# Mutations in a minibinder against a DUF1999 domain-containing protein

Target, a DUF1999 domain-containing protein: MTDSTPAAAYRLLLPDDYAALAELDLAAQHELDPGFGGLPEREREGRLSTSLGALKFYERTDHSFVAVRDGAVAGMVLAQSVWQGDKPIVLVRTLLTDPALPEALRAEVYSGLLRALFKSAYDTAVYEVHFVPHRRWPLAADLGDVRRLGDYGVRYLGSREETALPG

Starting binder: GRRRLILKLELFFRFRTSNGEVIRAKVEVEVYDEDGRYFYYITIADEKLKDPDDYEILEEAVRRILKTFDPDVVEVIRR

In silico complex, binder last:
């Protein structure tokens, strides 16, 4: 290791980040689904995790981090402590890297964000972090002991649970 | 036959208040069904939640979770 500063720095989410994080989220959604812009507004909102209210909340969890590289946001993890029965866990809501970065750098940022999060959880006496591992980016070896419990799946039901009353 | 309770959840969140205190914020969600309409009652209660801005942030977070259930009515009760 050289004495130089790492290419990316990892720190807690701050309010000054909000605009950049919303842009990152939007860019990531367009990468995931090129047709994203043509989707109904409710569906677009449902895929985004960076509304002002959401970001204000994740800033208050103290488990949400931003990766900064060359003065620009390179990635984020949004996470919160919740209680699962009688023990707390940290649950990752969102983990994204900048689509414009080369794959190797995206993998590095992914691991760096999780490293910061694992330390944050440990420092608050939470010993489980629940997240969906990325299919293309392996974790750095120093993060190694990820127990895979199964596949993560999402089924969109298109809910019609509520009905507007006439009049 | 009127409004029936179909779900009751109790959630606890780690949350840093505007005064810098870290709390285990309690959020209770009750869901009622009345002829296919879903009424969500959200109670946010913690003795250390004094600042209206803190309530607003927690309420919005819960409302975002509830959007996945497409609720027709959401009412928030502060205690």
């Amino acid at each position: 290791m050289t004495d130089s500063t790492p290419a990316a720095a990892y720190r807690l989410l701050l309010p000054d980040d909000y605009a950049a994080l919303a842009e990152l989220d939007l860019a990531a959604q367009h990468e995931l689904d090129p047709g994203f812009g043509g989707l109904p507004e409710r569906e677009r909102e449902g895929r985004l995790s960076t509304s002002l209210g959401a970001l204000k909340f994740y800033e208050r969890t103290d488990h949400s981090f931003v990766a900064v590289r060359d003065g620009a946001v390179a990635g984020m993890v949004l996470a919160q402590s919740v209680w699962q029965g009688d023990k707390p866990i940290v649950l990752v809501r969102t983990l994204l890297t900048d689509p414009a970065l080369p794959e190797a750098l995206r993998a590095e940022v992914y691991s760096g964000l999780l490293r910061a999060l694992f330390k944050s959880a440990y420092d608050t006496a939470v010993y489980e972090v629940h997240f969906v591992p990325h299919r293309r980016w392996p974790l750095a070896a120093d993060l190694g002991d990820v127990r895979r419990l199964g596949d993560y799946g999402v089924r969109y039901l298109g809910s019609r649970e509520e009905t507007a009353l006439p009049g | 036959g009127r409004r029936r309770l179909i779900l009751k959840l109790e959630l606890f969140f780690r949350f840093r208040t505007s005064n810098g205190e870290v709390i285990r914020a309690k959020v209770e969600v009750e869901v009622y069904d009345e002829d296919g309409r879903y009424f969500y009652y959200i109670t946010i209660a913690d003795e250390k939640l004094k600042d209206p801005d803190d309530y607003e942030i927690l309420e919005e977070a819960v409302r975002r979770i509830l959007k996945t259930f497409d609720p027709d009515v959401v009412e928030v009760i502060r205690r």

All structures and binding outcomes here are computed predictions, with no experimental measurement behind them.

Trial 1. Following A61G, in the binder's helix, the complex was predicted to be more stable. Alanine had packed against target F57, which glycine hardly reached. The binder shifted, bringing its L11, I57 and I65 against target Q84, R60 and F57, respectively. Removing the methyl group may have let the surfaces settle together. This variant became the running best.

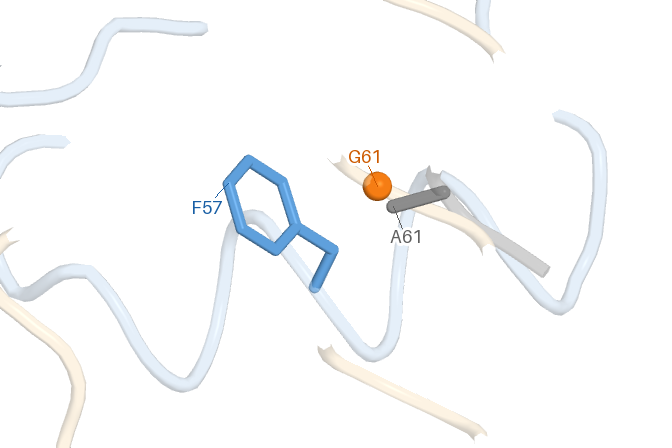
A61G beside target F57, with the old side chain in gray, the new in orange and target residues in blue. Dashes in these pictures mark polar contacts in a single prediction; the description keeps to bonds found in a majority of the models.

Trial 2. For R16K, in the binder's first strand, the prediction was weaker binding than the running best. Lysine kept the backbone hydrogen bonds with target R60 and the salt bridge to target D62, but lost arginine's salt bridge and hydrogen bond to target E59. The broader guanidinium group probably served both acidic residues better, and arginine stayed.

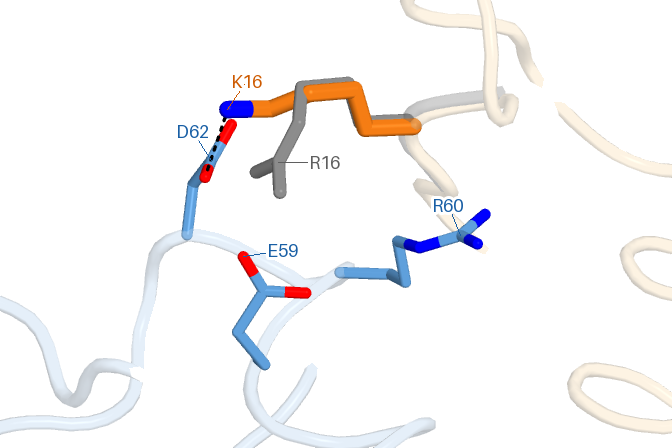
R16K with target E59, R60 and D62.

Trial 3. By the model's reckoning, the F15Q variant was a far weaker binder than the running best. Phenylalanine, on the first strand, had packed against target F57 and R60; with glutamine, no reliable binding arrangement emerged. A polar amide was presumably a poor substitute for a ring lying against aromatic and arginine side chains. F15 was retained.

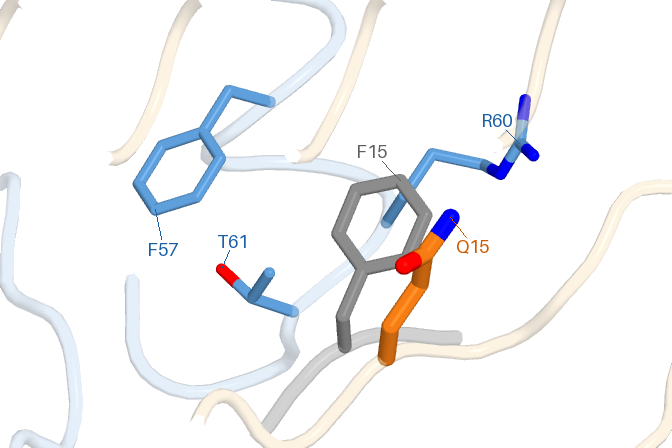
F15Q with target F57, R60 and T61.

Trial 4. Following E10D+R16K, the modelled complex was less stable. Either acid at binder position 10, on the first strand, only grazed target W83 and Q84, while K16 again lost the bonds to target E59. Since R16K alone had been unfavorable, it probably accounted for the decline. Neither mutation was kept.

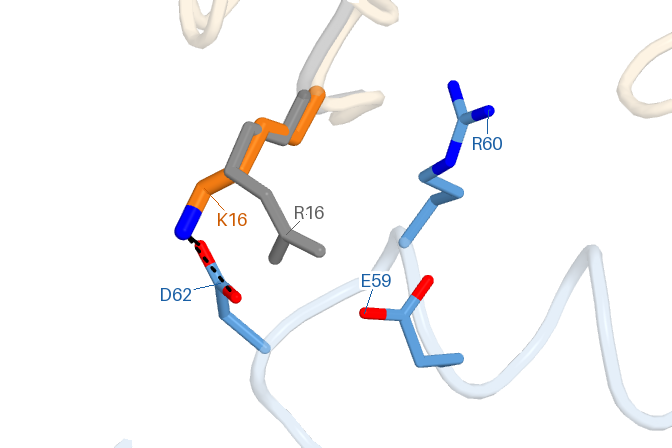
R16K with target E59, R60 and D62.

Trial 5. F13V left predicted binding about level with the running best. On the first strand, phenylalanine had packed against target Q80 and V82, whereas valine met target F57 in a shifted complex. Binder R14 gained a backbone hydrogen bond with target S81, but binder I65 lost contact with F57. These changes may have offset each other, and F13 remained.

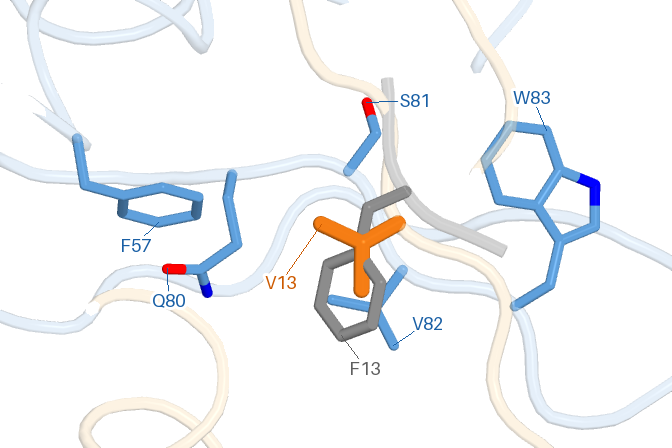
F13V with target F57, Q80, S81, V82 and W83.

Trial 6. The model rated the K67R variant about as good a binder as the running best. Neither side chain at this helix position touched the target consistently, so exchanging one positive residue for another probably had little to act on. K67 stayed.

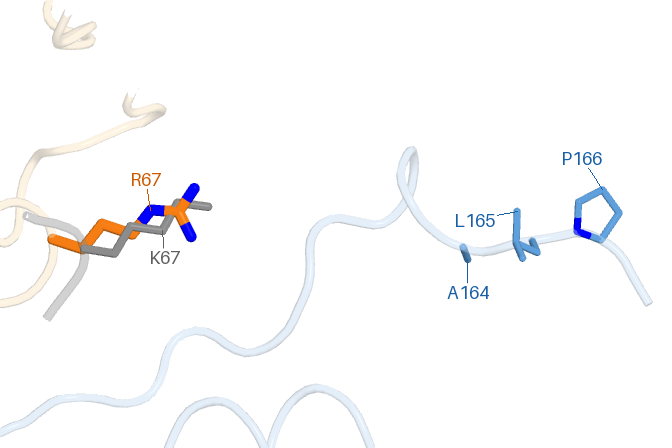
K67R with target A164, L165 and P166.

Trial 7. Following R24Q+D54S, the complex was predicted to be far less stable, and the binder could not be placed with confidence. Binder R24, on the second strand, had packed against target W83, and binder D54, in the helix, had formed a salt bridge with target R60. Losing either charged side chain could have been responsible. Both mutations were discarded.

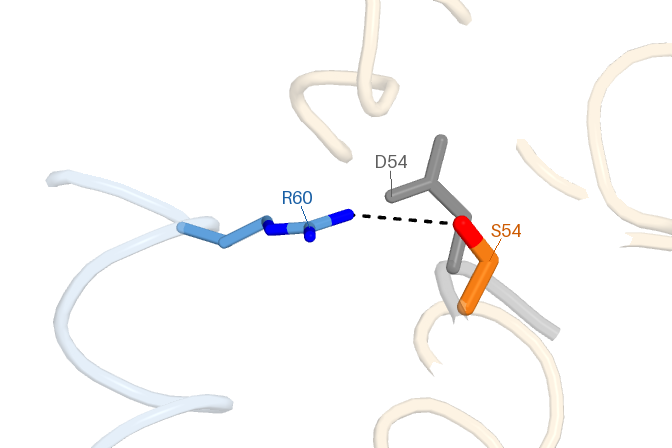
D54S with target R60.

Trial 8. For R64Y+T68Y, both in the helix, computed binding fell far below the running best. Binder R64 had hydrogen-bonded to target S51 and packed against target A54, while binder T68 had hydrogen-bonded to and packed against target R93. The variant had no dependable placement. The bulky rings may have crowded this surface, although their separate effects were unknown. The pair was dropped.

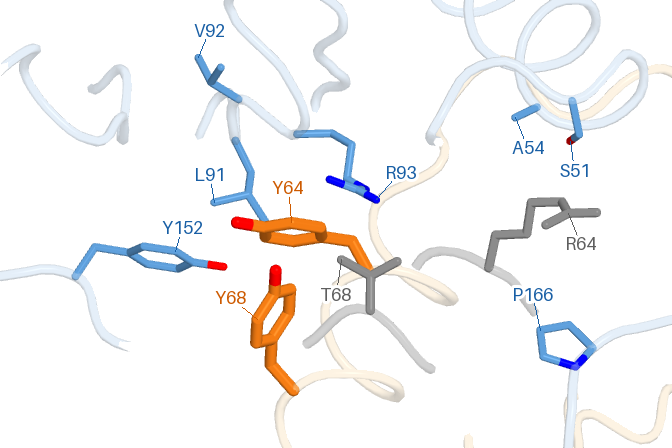
R64Y+T68Y, overlaid on the earlier design's pose, with target residues including S51, A54 and R93.

Trial 9. By the model's reckoning, the I65Y+T68E variant was a stronger binder than the running best. In the helix, I65 had packed against target F57 and Q80; tyrosine instead reached the hydrophobic target residues V82 and L91. E68 replaced threonine's hydrogen bond to target R93 with a salt bridge and kept the packing. Binder R14 also gained a backbone hydrogen bond with target S81 and contact with target T124. Both nonpolar packing and charge pairing plausibly helped, but neither mutation was tested alone. Both entered the running best.

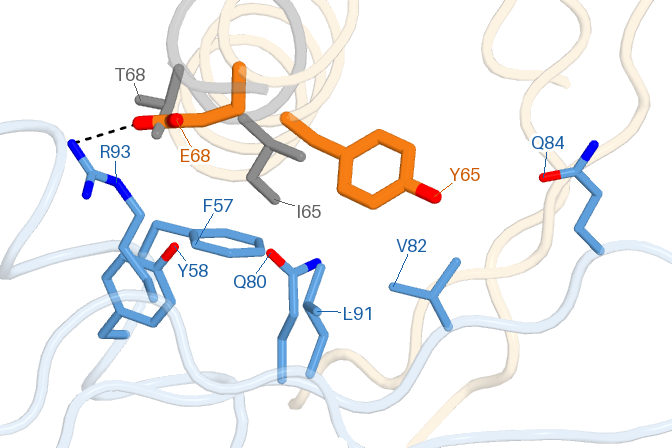
I65Y+T68E with target residues including F57, Q80, V82, L91 and R93.

Trial 10. Following F12M, the modelled complex was about equally stable. Like phenylalanine, methionine on the first strand packed against target W83 and shared a backbone hydrogen bond with it. A new hydrogen bond from binder Y65 to target Q84 brought no evident benefit, and F12 was retained.

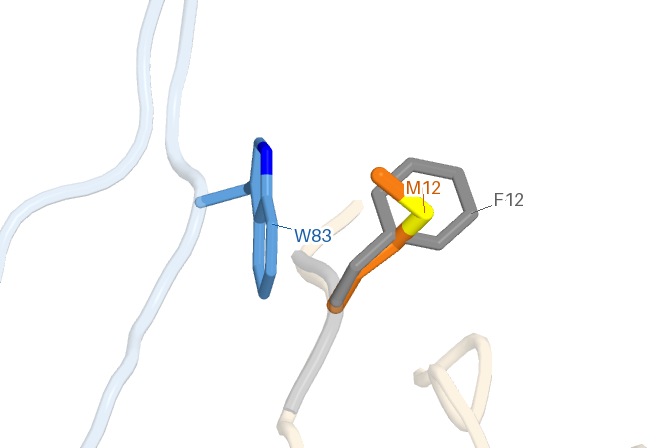
F12M with target W83.

Trial 11. With F12L, predicted binding was essentially unchanged from the running best. Leucine also preserved the packing and backbone bond with target W83, suggesting that a sizeable hydrophobic side chain sufficed here, aromatic or not. F12 again stayed.

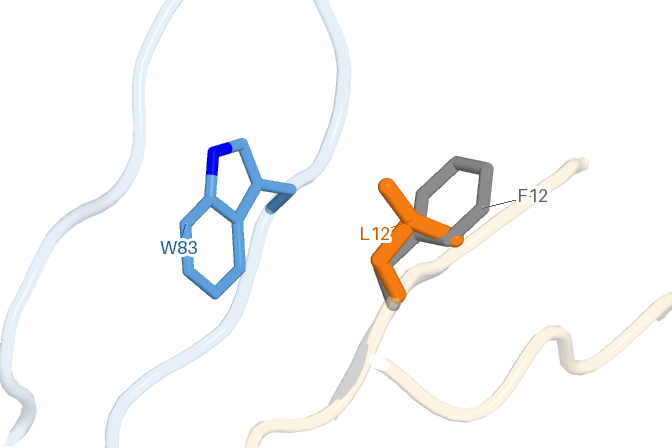
F12L with target W83.

Trial 12. The model judged the I57T variant roughly equal to the running best. Threonine at this helix position kept isoleucine's contacts with target K56 and F57 but lost that with target R60. Binder D53 gained salt bridges to K56 and R60, perhaps compensating for the reduced packing. The mutation was not adopted.

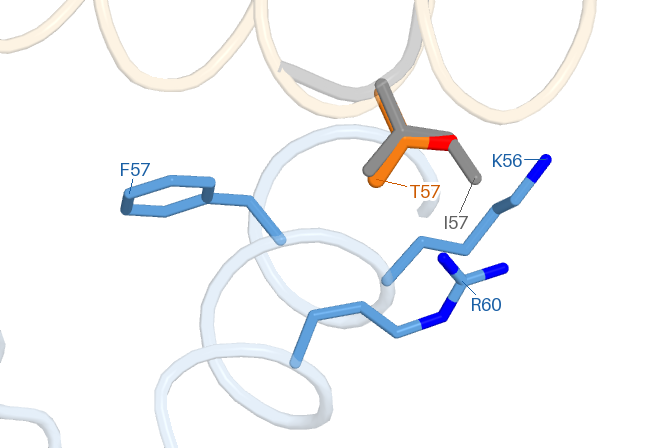
I57T with target K56, F57 and R60.

Trial 13. Following R24K, the complex was predicted to be more stable. Both residues packed against target W83 from the second strand, and both offered the long chain and positive charge that generally suit a tryptophan ring. The contacts did not explain the gain. K24 joined the running best.

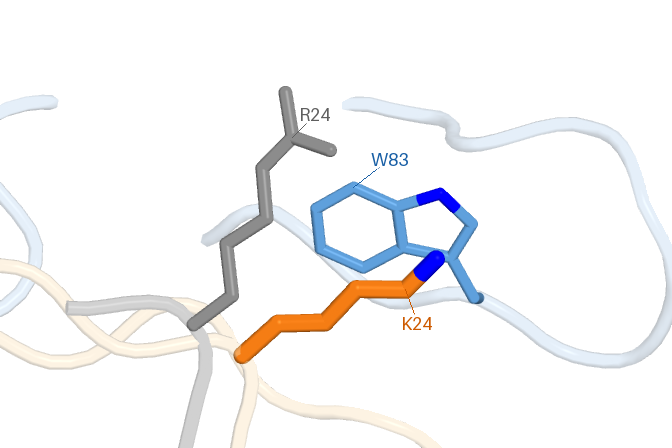
R24K with target W83.

Trial 14. For Y65L, the prediction was weaker binding than the running best. Leucine gave up target V82 and L91 and met target F57, much as isoleucine had. The binder shifted: its F13 and R14 gained contacts with target Q80 and H63, respectively, but R14 lost its backbone bond and packing with target S81, and binder F15 left F57. Tyrosine's longer reach apparently supported the better arrangement, and it was kept.

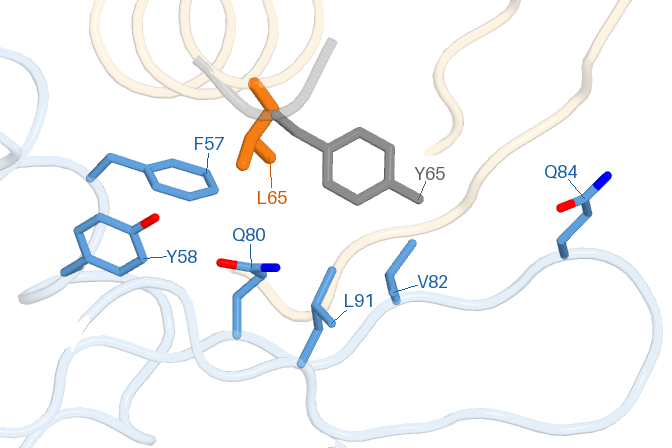
Y65L with target residues including F57, V82 and L91.

Trial 15. By the model's reckoning, the R64N variant bound about as well as the running best. Arginine, by now without its hydrogen bond to target S51, packed against target A54, which the shorter asparagine only brushed. That contact seemed to contribute little, and R64 remained.

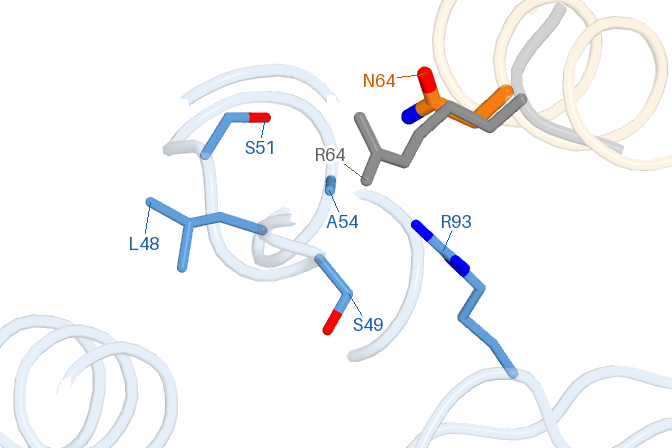
R64N with target residues including S51, A54 and R93.

The best design overall came from trial 13 and carried R24K+A61G+I65Y+T68E. It was predicted to bind far better than the starting design, with a confidently modelled interface.

Final binder: GRRRLILKLELFFRFRTSNGEVIKAKVEVEVYDEDGRYFYYITIADEKLKDPDDYEILEEGVRRYLKEFDPDVVEVIRR

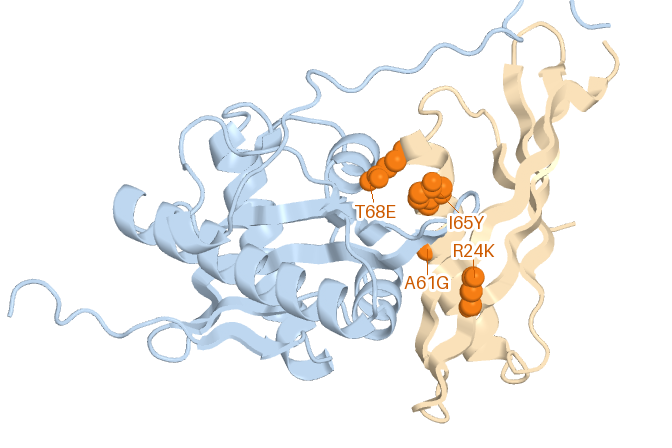
The final complex, with the target in pale blue, the binder in pale orange and side chains that differ from the start as orange spheres.

For this target, the predictions favored a binder strand making backbone hydrogen bonds from positions 12, 14 and 16 to target W83, S81 and R60. They favored phenylalanine at 15 against target F57 and R60, and arginine at 16 to engage both target E59 and D62. Beside target W83, phenylalanine, methionine and leucine served alike at 12, while lysine outperformed arginine at 24.

In the binder's helix, the predictions favored glycine at 61 near target F57, and tyrosine at 65 against target V82 and L91, together with glutamate at 68 opposite target R93. Binder positions 13, 57, 64 and 67 each tolerated a substitution. The changes to avoid, on computed evidence, were glutamine at 15, lysine at 16, leucine at 65, tyrosines together at 64 and 68, and the joint removal of the charges at 24 and 54.